# Reading mutations in an antibody against a transposase

The target is a Mutator family transposase from Hyphomicrobiales, possibly just one domain of it: MDKDVAIAILSLAKSTDDIIGKLYTEIERIVDKNLKAQFDKAVGDLMGTIARDLIFPIEKFYPDLTIDDQPNQARP

The starting binder is an antibody Fv: VH: EVQLVESGGGLVQPGGSLRLSCAASGFTLDDYLMHWVRQAPGKGLEWVASIFLEYDLTYYADSVKGRFTISADTSKNTAYLQMNSLRAEDTAVYYCARSDFYKGLDYWGQGTLVTVSS VL: DIQMTQSPSSLSASVGDRVTITCRASQSIIYRLAWYQQKPGKAPKLLIYSARRLESGVPSRFSGSRSGTDFTLTISSLQPEDFATYYCQQFRSWPWTFGQGTKVEIK

Structure prediction before any mutation:
Amino acid sequence: MDKDVAIAILSLAKSTDDIIGKLYTEIERIVDKNLKAQFDKAVGDLMGTIARDLIFPIEKFYPDLTIDDQPNQARP
Amino acid sequence: EVQLVESGGGLVQPGGSLRLSCAASGFTLDDYLMHWVRQAPGKGLEWVASIFLEYDLTYYADSVKGRFTISADTSKNTAYLQMNSLRAEDTAVYYCARSDFYKGLDYWGQGTLVTVSS
Amino acid sequence: DIQMTQSPSSLSASVGDRVTITCRASQSIIYRLAWYQQKPGKAPKLLIYSARRLESGVPSRFSGSRSGTDFTLTISSLQPEDFATYYCQQFRSWPWTFGQGTKVEIK
């Protein structure tokens, strides 16, 4: 896997957190406890698949991509 | 049902070595991220190391890189922290913790004390 | 690295008070934020994950919110068992980092 492709996939995979956060916001509005739990689990499984099958394999091949997303930011 | 039990803490001299163990029950170790988090006396929490065993991925805090090694043994369902070249600032309670891929650290052990002193 | 800055470092409150603790990330972590409660001599306990979601068994008086990189833990009516130290933690980027903690004490 070319490094520029790995960077692109990693960036896109991490950006799914924004959509996931919006899903959780709408799921919180579900009144039916059992249905809410079902959708919570589905979103959790989605997050797990993205991390396990996209993010971590890329971090295995390119360990230097595990550093902070904004490497030019000052550390405290 | 989920339980984490740390062991192996103790008193050690600077420059010495110590190996911590985290025995897990109620889940399969390789399905989760495993972590070590430490807390110096009277201080806050500091993440130390993580392992995702399925891909043999390890992550370390800068303060311990090159000195500490996280590992795991699936046959014993146990994670380890090998601590070498210990310094006084490594003195802390060391917690073992678990996470899945969408929660933080959902289960913690009770900790094991490591004291590095002359 | 993503710095997590908690405010305040400590506070004093009475039973029944509404308590608010804030945590600021130095860069976007979206919703990858957890809150922990720790009592003296005990391990931390997960309260809130994904910034807003209660962990199983956590009382409904606890809630979390997010506005950009600012996160809030609220206890709507403080109970005697809530006197503890609270930590935020981000798990979006390595290294995973904690805030410095907020000690909630009895007034």

The site is mostly helical. The heavy chain (HC) gathers around the target's F56 and R52, while the light chain (LC) faces D17, G21 and Y24 and reaches the loop at T66. Binder residues carry HC or LC, numbered sequentially along each chain; unprefixed residues are the target's. All structures and binding effects here are computed, and none is measured.

## HC F52R/LC P95W

HC F52 rests against R52 and F56, while LC P95 has no steady contact. Does HC F52R/LC P95W weaken or strengthen the predicted grip?

It weakens it, and the starting design remains the running best. The mutant has no reliable pose. Trading a ring for a positive charge beside R52 may hurt, as may losing the proline's rigidity.

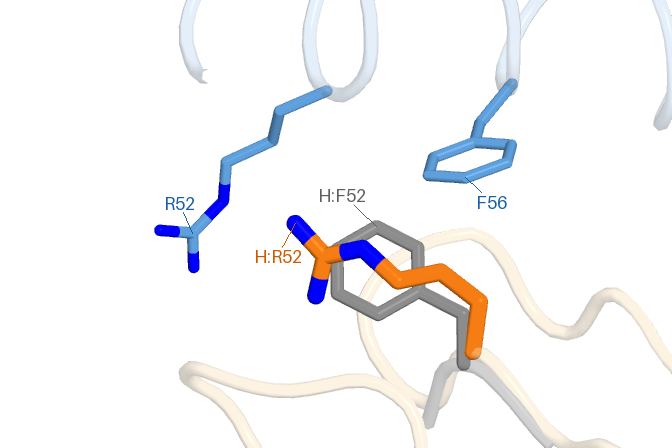
HC F52R overlaid on the earlier pose near R52 and F56, with old side chain gray, new orange and target residues blue. These views use one predicted model apiece and draw its polar contacts as dashes; only those that persist from model to model count as bonds in the text.

## LC I30T/Y31F

LC I30 lies against D17 and D18, and LC Y31 against G21. Does LC I30T/Y31F improve complementarity?

Yes, predicted binding improves greatly, making this the running best. LC T30 hydrogen-bonds to D17, and LC F31 spreads over D17, I20, G21, Y24 and M47. Plausibly, a hydroxyl suits the aspartate while a plain ring suits the largely nonpolar patch, though their shares cannot be separated.

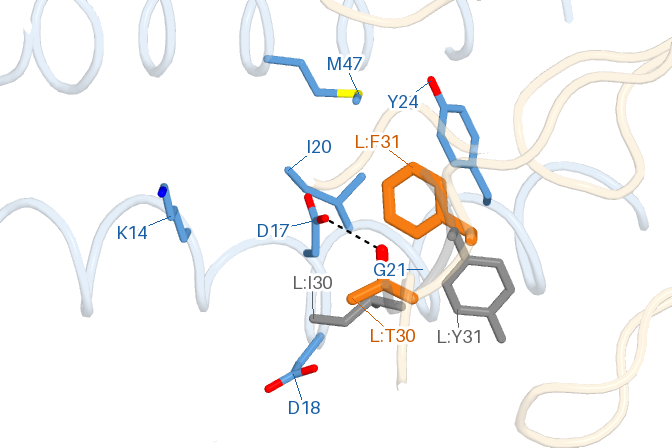
LC I30T/Y31F with D17, I20, G21, Y24 and M47.

## HC L33W/Y102W

HC L33 touches F56, and HC Y102 covers G44 and M47. What does HC L33W/Y102W do to predicted affinity?

It lowers it. The tryptophans reach only the same partners, and HC Y55 loses a backbone hydrogen bond to K60. The extra bulk seems to buy nothing.

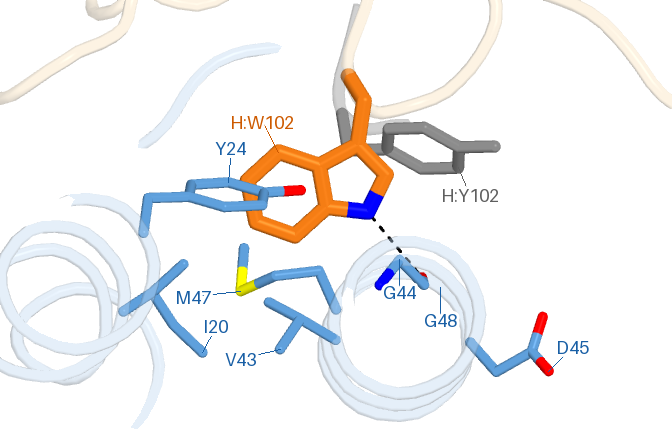
HC Y102W near G44 and M47.

## HC L33K/LC T30L

HC L33 contacts F56, and LC T30 bonds to D17. Is HC L33K/LC T30L harmful or helpful to the modelled complex?

Very harmful. No dependable pose emerges, so we can only infer why: lysine brings charge to a nonpolar contact, and leucine cannot hydrogen-bond to the aspartate.

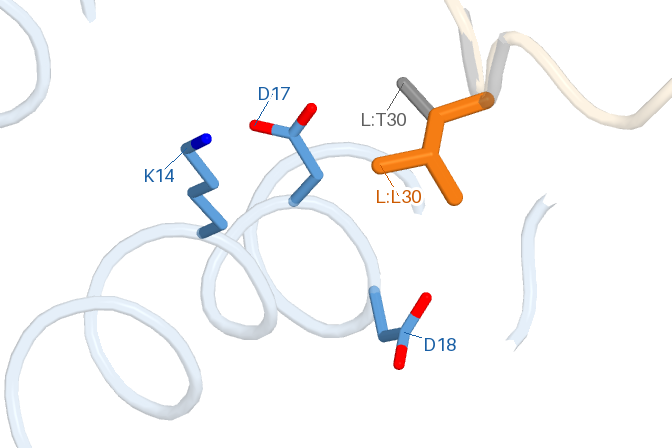
LC T30L overlaid on the earlier pose beside K14, D17 and D18.

## LC R32Y/S50R

LC R32 forms a salt bridge with D17, and LC S50 grazes Y24. With LC R32Y/S50R, is predicted binding tightened or loosened?

Loosened considerably. LC Y32 hydrogen-bonds to D17, and LC R50 bonds to Y24 and pairs with D40. But the pose moves, LC T30 leaves D17, and LC R53 leaves Y24. The new contacts apparently cannot repay the disruption, especially at D17.

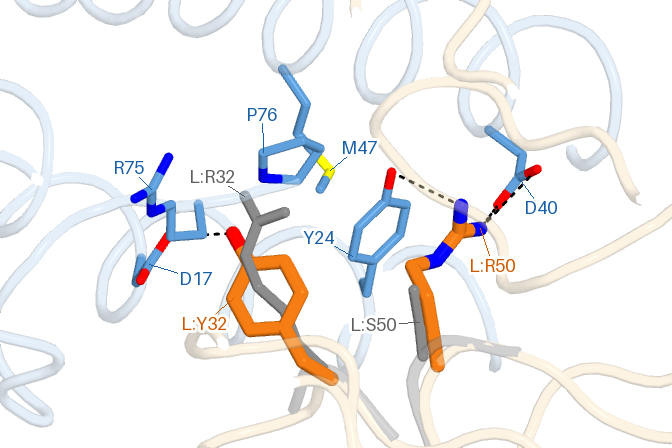
LC R32Y/S50R with D17, Y24, D40 and M47.

## LC F31S/S93A

LC F31 covers the patch around I20 and Y24, whereas LC S93 has no lasting partner. Would LC F31S/S93A weaken or strengthen the modelled hold?

It weakens it sharply. Neither new residue holds a contact. Serine is too small to replace the ring, which is the likelier loss.

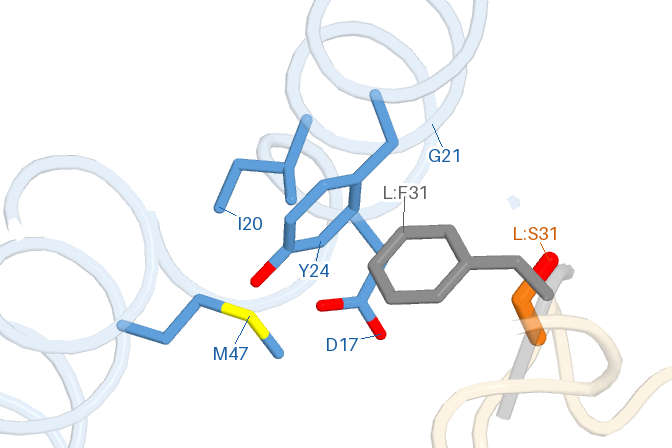
LC F31S beside D17, I20, G21, Y24 and M47.

## HC E54Y/LC Q27Y

In the running best, HC E54 only brushes R52, and LC Q27 has no steady partner. Does HC E54Y/LC Q27Y improve the fit?

No, predicted binding is about the same, and the running best stands. Neither tyrosine settles on the target, so little seems to be gained or lost.

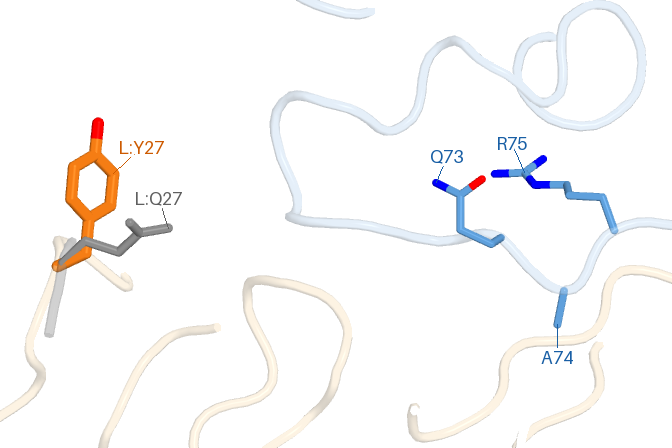
LC Q27Y with Q73, A74 and R75.

## HC L33A/LC S93N

HC L33 leans on F56, while LC S93 is unengaged. Can you tell what HC L33A/LC S93N does to computed affinity?

It lowers it. HC A33 loses F56, and LC N93 merely skims Q73. HC Y55 also loses P57 and its bond to K60, and HC F101 loses G48, suggesting that the leucine supports neighbouring contacts.

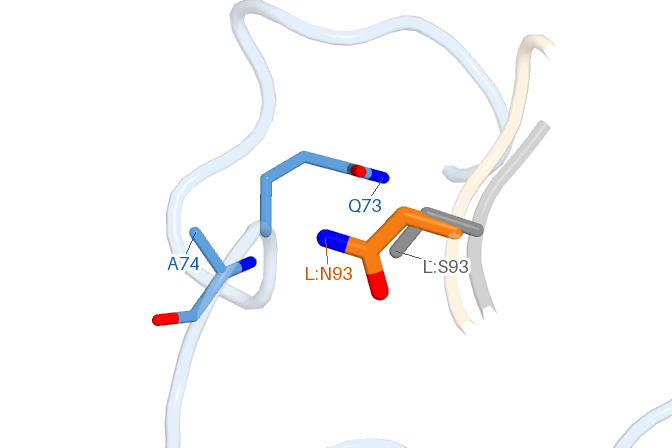
LC S93N near Q73 and A74.

## LC T30E/R53M

LC T30 bonds to D17; LC R53 contacts Y24 and forms salt bridges with E28 and D40. Is LC T30E/R53M harmful or helpful?

Harmful, the prediction says. LC E30 loses the hydrogen bond and brings negative charge close to D18, a likely repulsion. LC M53 touches only D40, although LC R52 now pairs with E28. Either mutation could contribute.

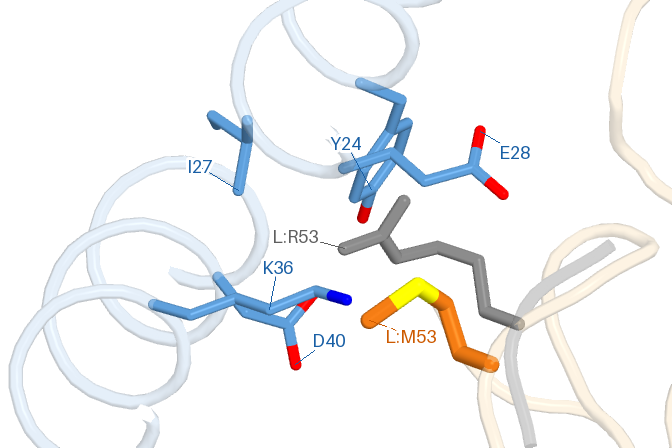
LC R53M with Y24, E28 and D40.

## HC Y55F/F101Y/LC S93N

HC Y55 lies on R52, F56 and P57 and hydrogen-bonds to the R52 backbone and K60. HC F101 covers G48, A51 and F56, and LC S93 is free. Does HC Y55F/F101Y/LC S93N tighten or loosen binding?

It loosens it, by the look of the model. HC F55 keeps its packing without the hydrogen bonds, HC Y101 loses G48, and LC N93 finds no partner. The pose shifts, and HC L33 leaves F56. Removing one hydroxyl and adding another may unsettle this cluster.

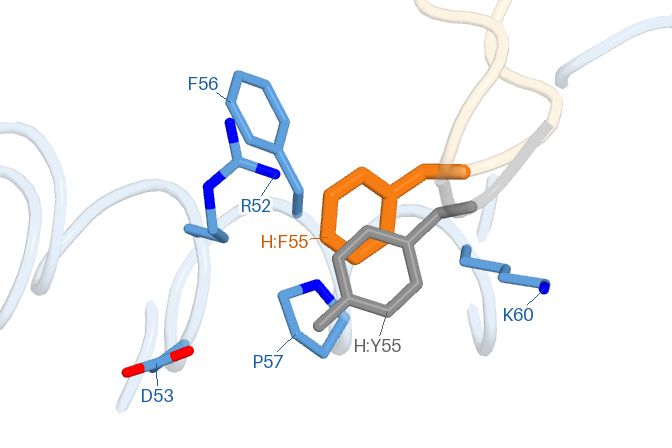
HC Y55F with R52, F56, P57 and K60.

## HC D56S/LC R52S/W94R

HC D56 has no steady contact, LC R52 skims T25 and E28, and LC W94 grazes T66. Does HC D56S/LC R52S/W94R weaken or strengthen the predicted grip?

It strengthens it, and all three mutations enter the running best. LC R94 forms salt bridges with E59 and D68, plus a backbone hydrogen bond to D68. The serines hold no contacts, and HC Y55 loses its bond to K60. Matching the acidic residues is the probable gain, though arginine is not tested alone.

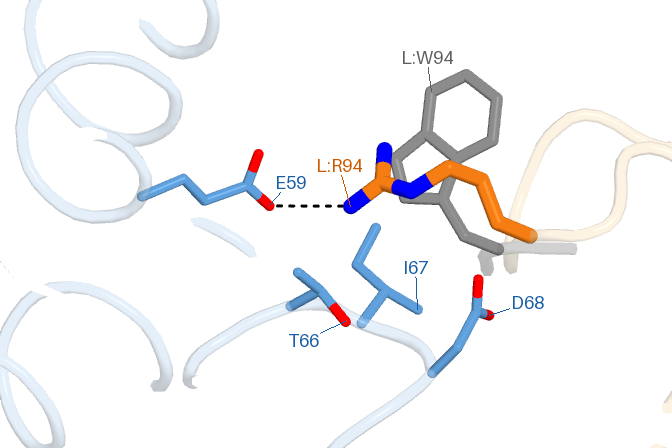
LC W94R with E59, T66, I67 and D68.

## HC L57Y/LC F31L

HC L57 touches F56, E59 and K60, and LC F31 spans its patch from D17 to M47. Does HC L57Y/LC F31L improve complementarity?

No, predicted binding worsens. LC L31 retains only I20 and Y24. HC Y57 exchanges E59 for P57, HC Y55 rearranges its contacts, and HC Y59 loses its hydrogen bond to E59. Leucine probably covers too little of the patch, and the tyrosine may disturb its neighbours.

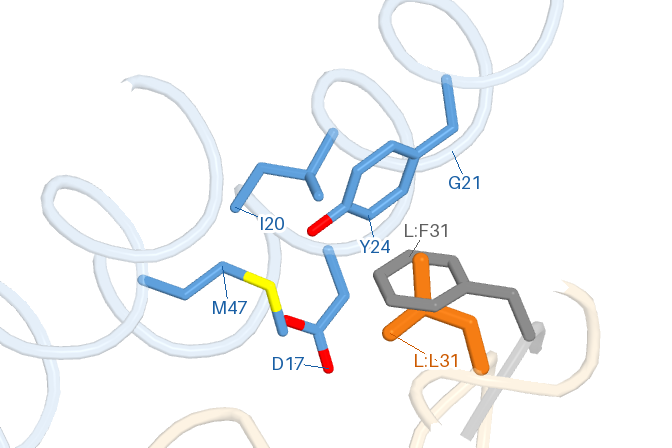
LC F31L with D17, I20, G21, Y24 and M47.

## HC F101R/LC F31H

HC F101 lies across G48, A51, R52 and F56, and LC F31 fills the I20 patch. What does HC F101R/LC F31H do to expected affinity?

It lowers it steeply. HC R101 keeps only G48, perhaps because its charge is unwelcome near R52. LC H31 preserves all the ring's partners but is more polar, and LC T30 loses its bond to D17. Touching the same residues need not mean suiting them.

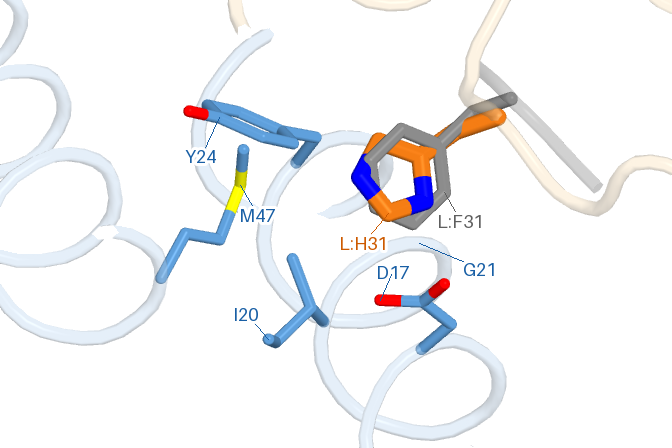
LC F31H with D17, I20, G21, Y24 and M47.

## HC L57V/LC R94Y

HC L57 meets F56, E59 and K60, while LC R94 bridges E59 and D68. Is HC L57V/LC R94Y harmful or helpful to the predicted complex?

Harmful. The pose changes, HC V57 reaches only K60, and LC Y94 just brushes I67. Shorter reach and lost salt bridges could both be responsible.

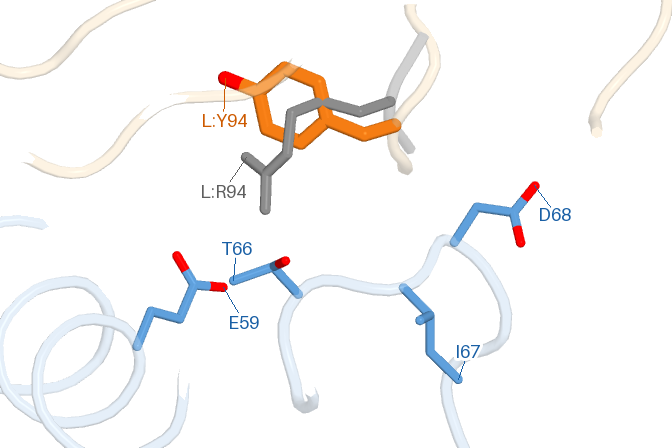
LC R94Y with E59, T66, I67 and D68.

## LC R53I/S93N

LC R53 contacts Y24 and pairs with E28 and D40, while LC S93 grazes D68. With LC R53I/S93N, is modelled binding tightened or loosened?

Tightened, and this mutant becomes the running best. LC I53 rests on Y24 and D40, so the arginine's salt bridges appear dispensable. LC N93 hydrogen-bonds to K14 and the D68 backbone. LC R92 gains a bond to N72, despite nearing the like-charged K14, and LC R94 gains one to T66. Asparagine found no firm partner earlier; perhaps LC R94 now holds the target's loop within reach.

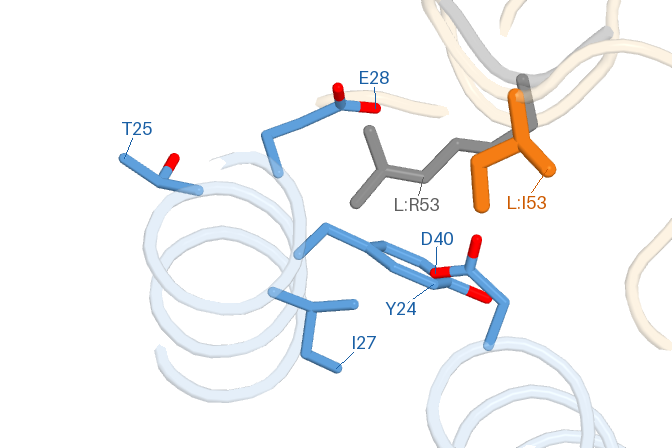
LC R53I with Y24, E28 and D40.

## The resulting design

The overall best carries HC D56S and LC I30T/Y31F/R52S/R53I/S93N/W94R, and is predicted, with a confident interface, to bind far better than the start: VH: EVQLVESGGGLVQPGGSLRLSCAASGFTLDDYLMHWVRQAPGKGLEWVASIFLEYSLTYYADSVKGRFTISADTSKNTAYLQMNSLRAEDTAVYYCARSDFYKGLDYWGQGTLVTVSS VL: DIQMTQSPSSLSASVGDRVTITCRASQSITFRLAWYQQKPGKAPKLLIYSASILESGVPSRFSGSRSGTDFTLTISSLQPEDFATYYCQQFRNRPWTFGQGTKVEIK

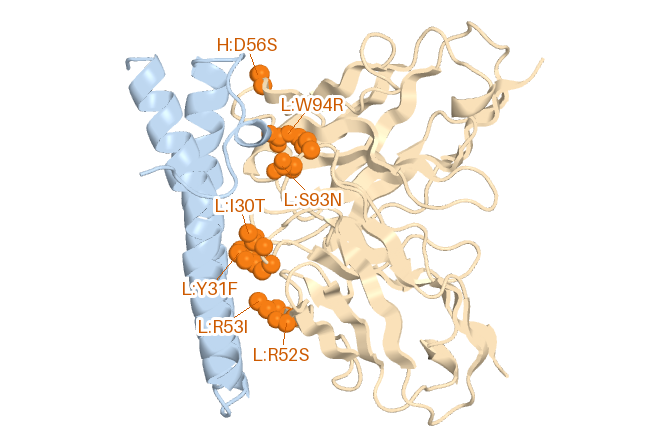
The whole final complex, target pale blue and binder pale orange, with side chains that differ from the start as orange spheres.

## What this target wants

Since the mutations come in groups, each preference is an inference. The predictions favor phenylalanine at LC 31 over I20, G21, Y24 and M47, with a small hydrogen-bond donor at LC 30 and arginine at LC 32 serving D17. They favor arginine at LC 94 for E59 and D68 and, in that setting, asparagine at LC 93 together with isoleucine at LC 53 against Y24.

Around F56, they favor keeping leucines at HC 33 and 57 and the original rings at HC 52, 55 and 101, with HC Y102 on M47. They argue against positive charge in that cluster, an acid beside D17 and D18, a smaller or more polar residue at LC 31, and bulk that reaches no new partner.